# Substitutions in an antibody Fv against a Maricaulis STAS domain

The starting design was an antibody Fv modelled against a STAS domain-containing protein from Maricaulis.

Target sequence: MHRATDVEKSVTRVRFTGVWTMDEFEPNKAMLAELESAAPACVEYDLTNVPAINSAGIGMLILANDRFSKAGIAFQITGATGAVAQILDVAKIRDLITIV

Starting design: VH: EVKLLESGPGLVQPSQTLSLTCTVSGFSSTDYADSWVRQPPGKGLEWIAAIFAGGNERYNSALKSRLSINRDTSKSQVFLKMNSLQTEDTAIYFCTRLLSTSRRQYWGPGTMVTVSS VL: DIQMTQSPPSLSASLGDKVTITCQASQDVLRYLAWYQQKPGKAPRQLIRYADRLVLGTPSRFSGSGSGRDFSFSISNVASEDIASYYCLQQFGIRTFGAGTKLEIK

Here is the predicted structure of the unmutated complex.
Amino acid sequence: MHRATDVEKSVTRVRFTGVWTMDEFEPNKAMLAELESAAPACVEYDLTNVPAINSAGIGMLILANDRFSKAGIAFQITGATGAVAQILDVAKIRDLITIV
Amino acid sequence: EVKLLESGPGLVQPSQTLSLTCTVSGFSSTDYADSWVRQPPGKGLEWIAAIFAGGNERYNSALKSRLSINRDTSKSQVFLKMNSLQTEDTAIYFCTRLLSTSRRQYWGPGTMVTVSS
Amino acid sequence: DIQMTQSPPSLSASLGDKVTITCQASQDVLRYLAWYQQKPGKAPRQLIRYADRLVLGTPSRFSGSGSGRDFSFSISNVASEDIASYYCLQQFGIRTFGAGTKLEIK
Repeated sequence: MHRATDVEKSVTRVRFTGVWTMDEFEPNKAMLAELESAAPACVEYDLTNVPAINSAGIGMLILANDRFSKAGIAFQITGATGAVAQILDVAKIRDLITIV
Repeated sequence: EVKLLESGPGLVQPSQTLSLTCTVSGFSSTDYADSWVRQPPGKGLEWIAAIFAGGNERYNSALKSRLSINRDTSKSQVFLKMNSLQTEDTAIYFCTRLLSTSRRQYWGPGTMVTVSS
Repeated sequence: DIQMTQSPPSLSASLGDKVTITCQASQDVLRYLAWYQQKPGKAPRQLIRYADRLVLGTPSRFSGSGSGRDFSFSISNVASEDIASYYCLQQFGIRTFGAGTKLEIK
């Protein structure tokens, strides 16, 4: 999993490329700590270039939402299409996290 | 089931410090944000402070130098302190709690604070 | 801070009318905008969140729309119980309310 981060209009976008696996758990925790410290108004996860997401990936989204909510940071997901969008719908992520 | 109740001094003099307490009762999640909102008589709502589940605090920029928000989670209480009161601080003060997961928001009935000599 | 310009400050409607209230943000708030109702002598109640999502218990005659800086709130088929003041609240940054709109039924 690769990520690229930019800031536009107080939104920090994190663009992911590649499949989300359990090996990303520790890098993901480190990234969350950095984002919480920066305290943007909103964090956006861009999944445009994520071809697949499994239960570990869903867990990482839920963790991100929990951490950002506790820090008062808005959180949203963009760019989910195809199989990823379908998995997010089946997992009912829209009930927990804003999907744009 | 969740119930909020503000308590405070009612009448205070200019230059004094306002101390308000919001007591929350009923069953609720542990993951919430608390805010204070005020409304001068006959006027609109003004958001003034919040404290999030992780302890982060946010303040209305115009009031920030005079404000402090704190909580005691063991007693389910949220506190607002405002220094250097002015007559313009006369308002009804509401506390409100937003539950993170359900996104339900609960409000107290408000408490009137009058700043007058 | 983000300033919210709400219009009109008051309006008068007949039962069954459709009314519309607008809010304009001084900067982009994406869709992080809520609408509140406050009946006389009561605490505010959230009706709509995230620009257009009705909160549980909000009658379907209430609606919201917009994104970015421009937002609208409408009541179709206005009823006597809709007598209240209405406020937008941006939730993107440090929260700020619009100045409010008082709805009266003539």

Residues are numbered sequentially along each chain, not by an antibody scheme. Every structure and effect described here was computed, and none was measured.

The heavy-chain CDR-H2 loop sat against a target helix ending in Lys70 and Ala71, and against Gly72 just beyond it. The light chain covered the target's strand residues Val11, Cys42, Ala74 and Gln76, along with neighboring loops. Each mutant was built on the best design so far, called the working design, and compared with it.

## Lysine at heavy-chain 56, phenylalanine at light-chain 32

The first mutant had lysine in place of heavy-chain Asn56, which touched target Ala71, and phenylalanine in place of light-chain Tyr32, which lay on target Cys42, Ala74 and Gln76 and hydrogen-bonded to Gln76.

Predicted affinity was lower, and no reliable pose emerged. Phenylalanine lacks tyrosine's hydroxyl, so a lost hydrogen bond may have contributed.

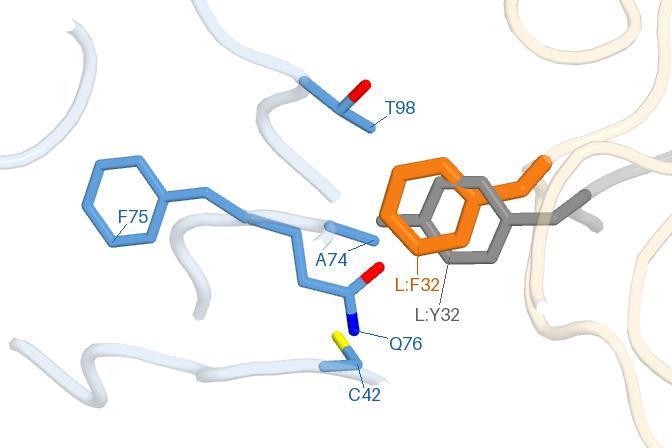
Phenylalanine in place of light-chain Tyr32 near target Cys42, Ala74 and Gln76, with the old side chain gray, the new one orange and target residues blue. Dashes in these pictures mark polar contacts in a single prediction; the description keeps to bonds found in a majority of the models.

## Asparagine at heavy-chain 58 and 103

Asparagine went in place of heavy-chain Arg58 and Arg103. The former hydrogen-bonded to the target backbone at Ala71 and Gly72, the latter at Leu96.

The pair was predicted to weaken binding, leaving the pose uncertain. Asparagine may be too short to reach the backbone carbonyls available to arginine.

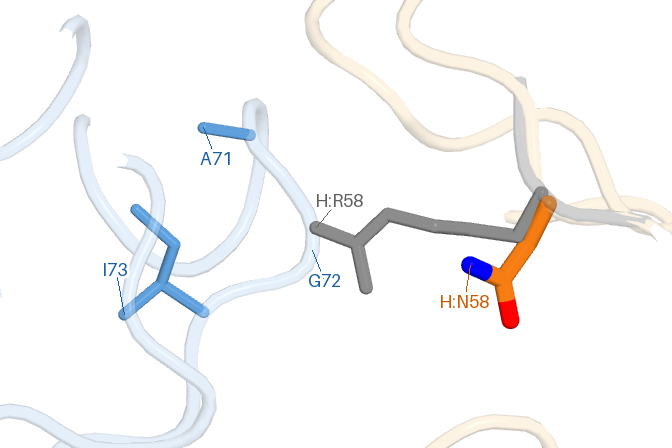
Asparagine in place of heavy-chain Arg58, overlaid on the earlier pose near target Ala71, Gly72 and Ile73.

## Serine at heavy-chain 101, phenylalanine at light-chain 32

Serine in place of heavy-chain Thr101, which had no steady target contact, accompanied phenylalanine in place of light-chain Tyr32, the partner of target Gln76.

This was a poorer predicted binder, without a trustworthy pose. Suspicion fell again on the missing hydroxyl, although serine could have altered CDR-H3.

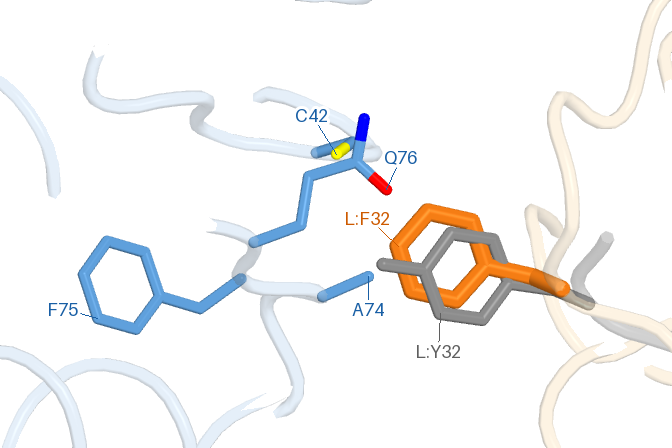
Phenylalanine in place of light-chain Tyr32 beside target Cys42, Ala74, Phe75 and Gln76.

## Tyrosine at heavy-chain 52, leucine at light-chain 92

This mutant carried tyrosine in place of heavy-chain Phe52, which rested on target Ala71 and Gly72, and leucine in place of light-chain Phe92, which covered target Ser10, Val11 and Ala41.

Predicted affinity was much higher, and the mutant became the working design. Tyr52 kept the same partners, while Leu92 touched only Ala41. Heavy-chain Arg58 traded its backbone bond to target Ala71 for one to Pro40. Heavy-chain Ser100 lost a hydrogen bond to target Ser69, and light-chain Tyr32 left target Cys42. The smaller leucine may have let the Fv settle differently, but neither substitution was tested alone.

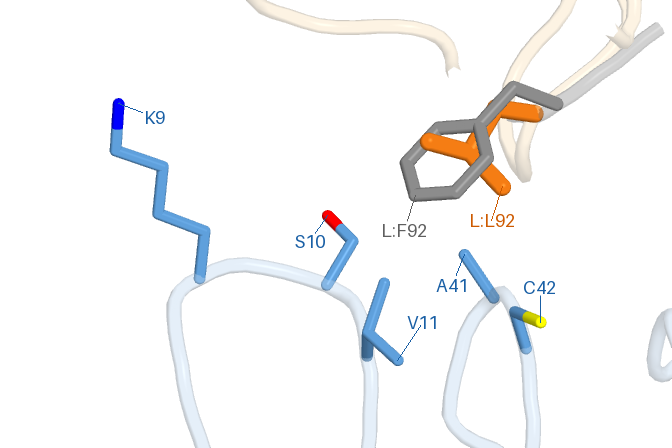
Leucine in place of light-chain Phe92 near target Ser10, Val11 and Ala41.

## Leucine at heavy-chain 52, glutamate at light-chain 93

Next came leucine in place of heavy-chain Tyr52, the ring over target Ala71 and Gly72, and glutamate in place of light-chain Gly93, which grazed target Ala41.

These were predicted to destabilize the complex greatly, and the Fv could not be placed reliably. A branched side chain may cover this small-residue surface less well than a flat ring, and glutamate added bulk and charge.

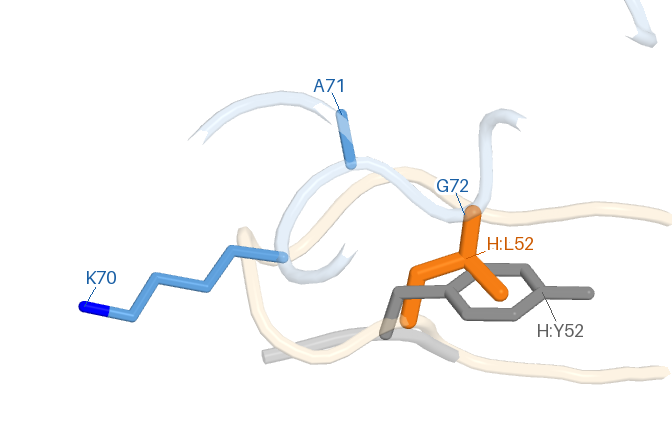
Leucine in place of heavy-chain Tyr52, overlaid on the earlier pose near target Lys70, Ala71 and Gly72.

## Asparagine at heavy-chain 54, serine at light-chain 52

Asparagine went in place of heavy-chain Gly54, whose backbone hydrogen-bonded to that of target Lys70, and serine in place of light-chain Asp52, which had no lasting contact.

The result was a better predicted binder, and both substitutions were carried forward. Asn54 kept the backbone bond and added packing against target Lys70 and Ala71, a plausible source of the gain. Ser52 stayed clear of the target, though removing a charge could have mattered.

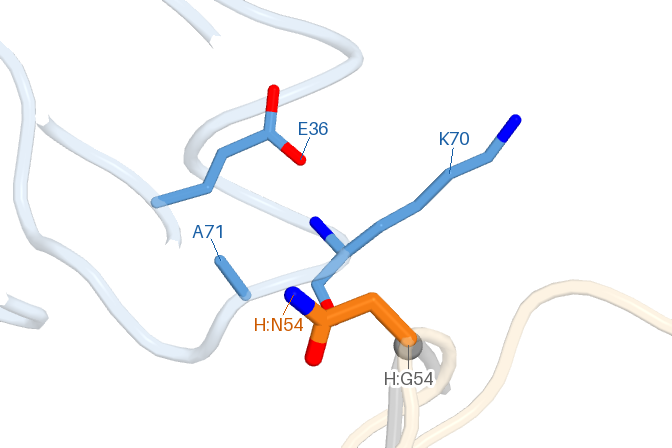
Asparagine in place of heavy-chain Gly54 beside target Glu36, Lys70 and Ala71.

## Valine at light-chain 32, arginine at light-chain 92

The light chain received valine in place of Tyr32, which touched target Ala74 and bonded to Gln76, and arginine in place of Leu92, which sat on target Ala41.

Predicted affinity was far lower, with no dependable pose. Valine cannot supply the side-chain hydrogen bond, and arginine probably suited the nonpolar alanine contact poorly.

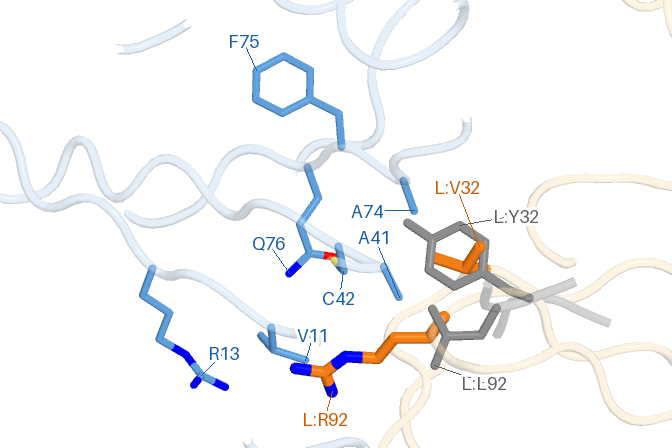
Valine in place of light-chain Tyr32 and arginine in place of light-chain Leu92, near target Ala41, Ala74 and Gln76.

## Alanine at light-chain 32, asparagine at light-chain 50

Alanine in place of light-chain Tyr32, still on target Ala74 and Gln76, was paired with asparagine in place of light-chain Tyr50, which leaned on target Thr98.

The substitutions were predicted to weaken binding. Ala32 made no steady contact, Asn50 only brushed Thr98, and the pose shifted. New contacts, including a salt bridge from heavy-chain Asp31 to target Lys70, apparently did not make up for the two rings.

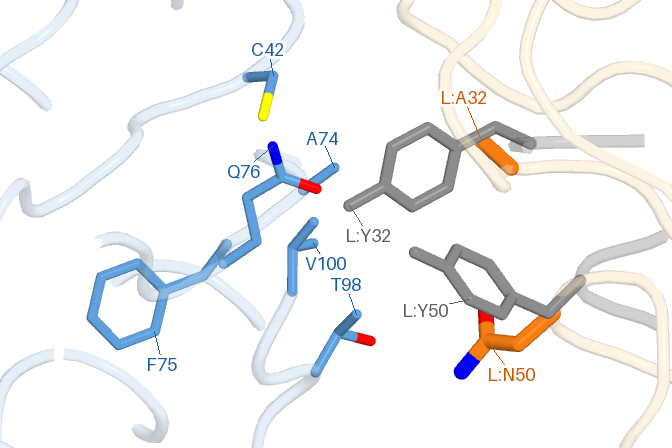
Alanine and asparagine in place of light-chain Tyr32 and Tyr50, near target Ala74, Gln76 and Thr98.

## Glutamate at heavy-chain 31, methionine at heavy-chain 54

Glutamate went in place of heavy-chain Asp31, which lay near the like-charged target Asp66, and methionine in place of heavy-chain Asn54, which packed against target Lys70 and Ala71.

The mutant was a much poorer predicted binder. Yet Glu31, while still near Asp66, formed a salt bridge with Lys70, and Met54 kept the old contacts and reached target Glu36. These contacts did not explain the loss.

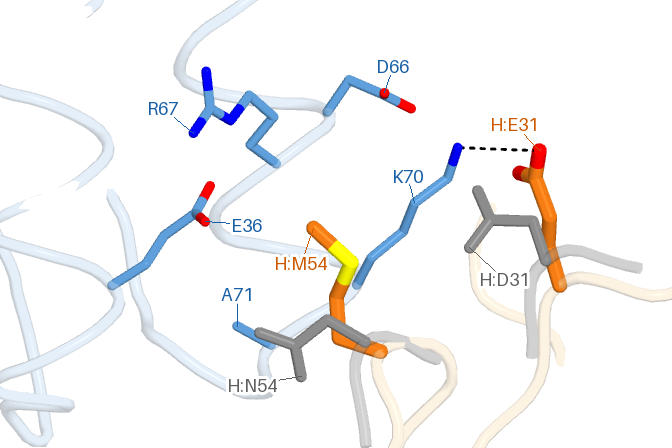
Glutamate and methionine in place of heavy-chain Asp31 and Asn54, near target Glu36, Asp66, Lys70 and Ala71.

## Leucine at heavy-chain 58, glutamine at light-chain 93

Here leucine stood in place of heavy-chain Arg58, which bonded to the target backbone at Pro40 and Gly72, and glutamine in place of light-chain Gly93, at the edge of target Ala41.

Predicted affinity was sharply lower. The pose moved and Leu58 had no steady contact, although Gln93 hydrogen-bonded to target Ser10. Leucine's side chain cannot donate hydrogen bonds, so an anchor was probably lost.

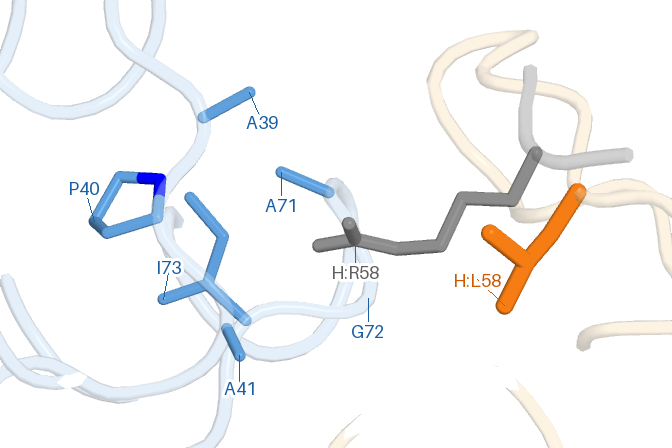
Leucine in place of heavy-chain Arg58 near target Pro40, Ala71 and Gly72.

## Lysine at heavy-chain 57, glutamate at heavy-chain 98

The heavy chain took lysine in place of Glu57 and glutamate in place of Leu98. Neither original residue touched the target consistently.

The pair was predicted to stabilize the complex and joined the working design. The new residues made no steady contact either. However, heavy-chain Asp31 left target Asp66 and formed a salt bridge with Lys70, while heavy-chain Ser100 packed against target Ser69 and Lys70. The effect was probably indirect, through loop positioning or charge.

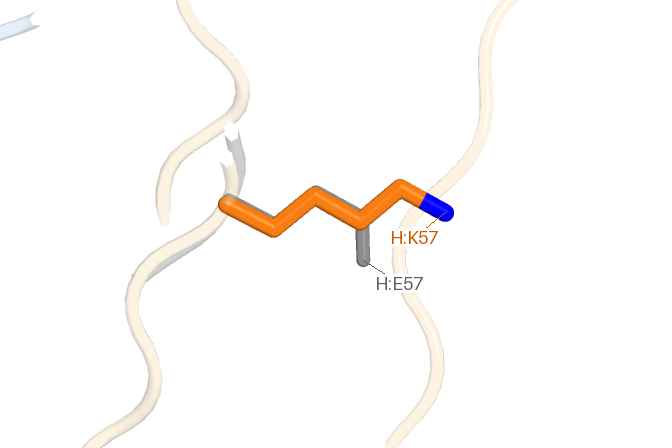
Lysine in place of heavy-chain Glu57, with no target residue close enough to draw.

## Leucine at heavy-chain 54, phenylalanine at light-chain 32

Leucine in place of heavy-chain Asn54, on target Lys70 and Ala71, came with phenylalanine in place of light-chain Tyr32, on target Ala74 and Gln76.

Predicted affinity was lower. Leu54 preserved its contacts, and Phe32 packed on target Cys42, Ala74 and Gln76 without the hydrogen bond. Heavy-chain Asn56 and Arg58 lost bonds to the target backbone at Glu36 and Ala39, respectively, and light-chain Tyr50 left target Thr98. Lost polar contacts may have outweighed the new contacts.

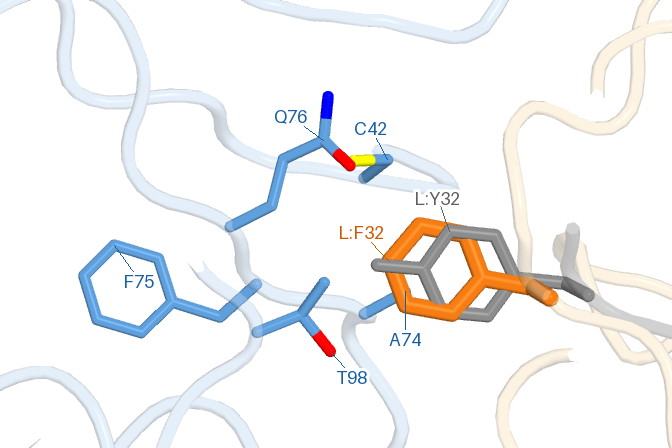
Phenylalanine in place of light-chain Tyr32 near target Cys42, Ala74, Gln76 and Thr98.

## Isoleucine at heavy-chain 52, valine at heavy-chain 58

Isoleucine went in place of heavy-chain Tyr52, over target Ala71 and Gly72, and valine in place of heavy-chain Arg58, which now bonded to the target backbone at Ala39, Pro40 and Gly72.

Together they were predicted to weaken binding severely, and no convincing pose remained. Losing both the ring and the hydrogen-bond donor probably undermined the hold of CDR-H2.

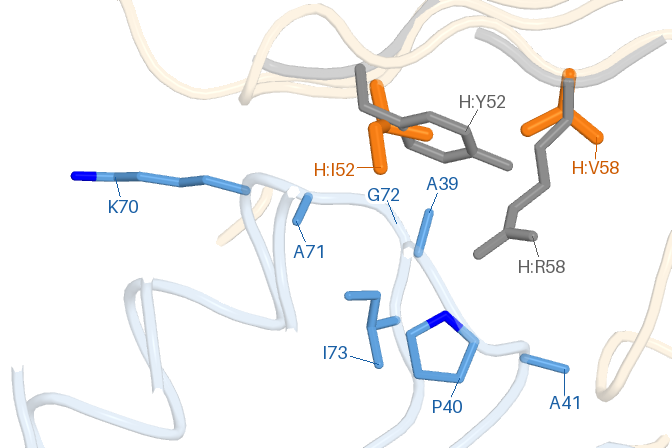
Isoleucine and valine in place of heavy-chain Tyr52 and Arg58, overlaid on the earlier pose near target Ala39, Pro40, Ala71 and Gly72.

## Alanine at heavy-chain 52, phenylalanine at light-chain 92

This mutant had alanine in place of heavy-chain Tyr52, on target Ala71 and Gly72, and phenylalanine in place of light-chain Leu92, on target Ala41.

It was a far poorer predicted binder. Ala52 touched only Ala71, and heavy-chain Arg58 lost its bond to target Pro40. Phe92 regained target Ser10 and Val11. The Pro40 bond had first appeared with Tyr52 and Leu92, suggesting that one or both helped position the arginine.

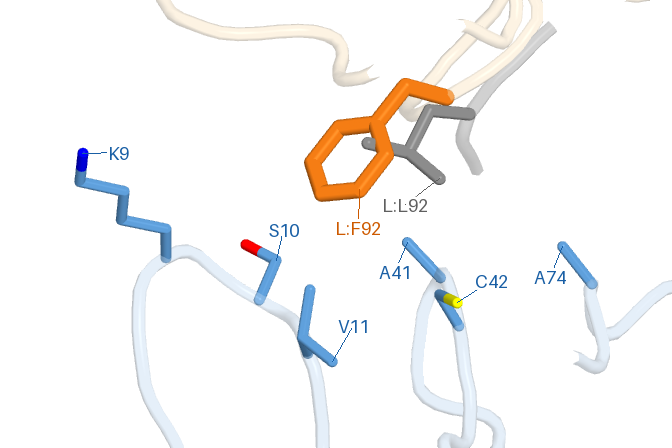
Phenylalanine in place of light-chain Leu92 near target Ser10, Val11 and Ala41.

## Aspartate at heavy-chain 99, asparagine at heavy-chain 100

Aspartate went in place of heavy-chain Leu99, which had no steady contact, and asparagine in place of heavy-chain Ser100, which touched target Ser69 and Lys70.

Predicted affinity was essentially unchanged, so the working design stayed. Asp99 remained off the target, while Asn100 hydrogen-bonded to Ser69 but no longer touched Lys70, perhaps an even trade.

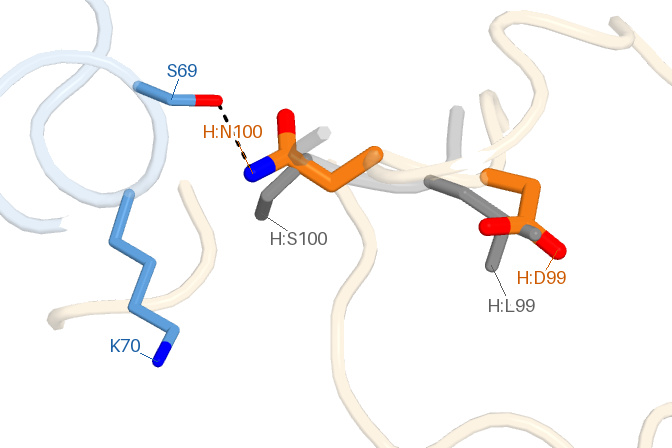
Aspartate and asparagine in place of heavy-chain Leu99 and Ser100, near target Ser69 and Lys70.

## The resulting design

The best design carried heavy-chain Tyr52, Asn54, Lys57 and Glu98 with light-chain Ser52 and Leu92. Its interface was modelled confidently, and its predicted affinity was much higher than at the start.

Final design: VH: EVKLLESGPGLVQPSQTLSLTCTVSGFSSTDYADSWVRQPPGKGLEWIAAIYANGNKRYNSALKSRLSINRDTSKSQVFLKMNSLQTEDTAIYFCTRELSTSRRQYWGPGTMVTVSS VL: DIQMTQSPPSLSASLGDKVTITCQASQDVLRYLAWYQQKPGKAPRQLIRYASRLVLGTPSRFSGSGSGRDFSFSISNVASEDIASYYCLQQLGIRTFGAGTKLEIK

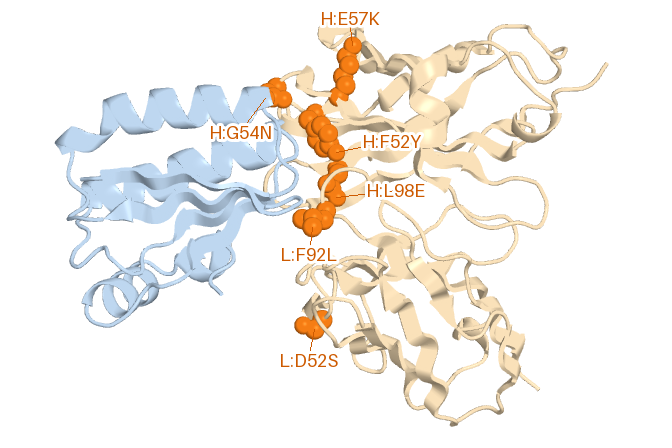
The whole final complex, with the target pale blue, the binder pale orange and side chains that differ from the start as orange spheres.

## What this target wants from a binder

Because substitutions came in pairs, preferences at single positions remain inferences. In the heavy chain, the predictions favored an aromatic ring at 52 over target Ala71 and Gly72, and arginine at 58 to reach the backbone of target Ala39, Pro40 and Gly72. Around target Lys70, they favored heavy-chain Asn54, a salt bridge from Asp31 and a small polar residue at 100.

In the light chain, they favored tyrosine at 32 for target Ala74 and Gln76, tyrosine at 50 against Thr98, and leucine at 92 on Ala41.

The predictions argued against aliphatic residues at heavy-chain 52 or 58, long or bulky nonpolar ones at heavy-chain 54, removing the hydroxyl of light-chain Tyr32, and glutamate or glutamine in place of light-chain Gly93. Extra contacts alone did not ensure higher predicted affinity.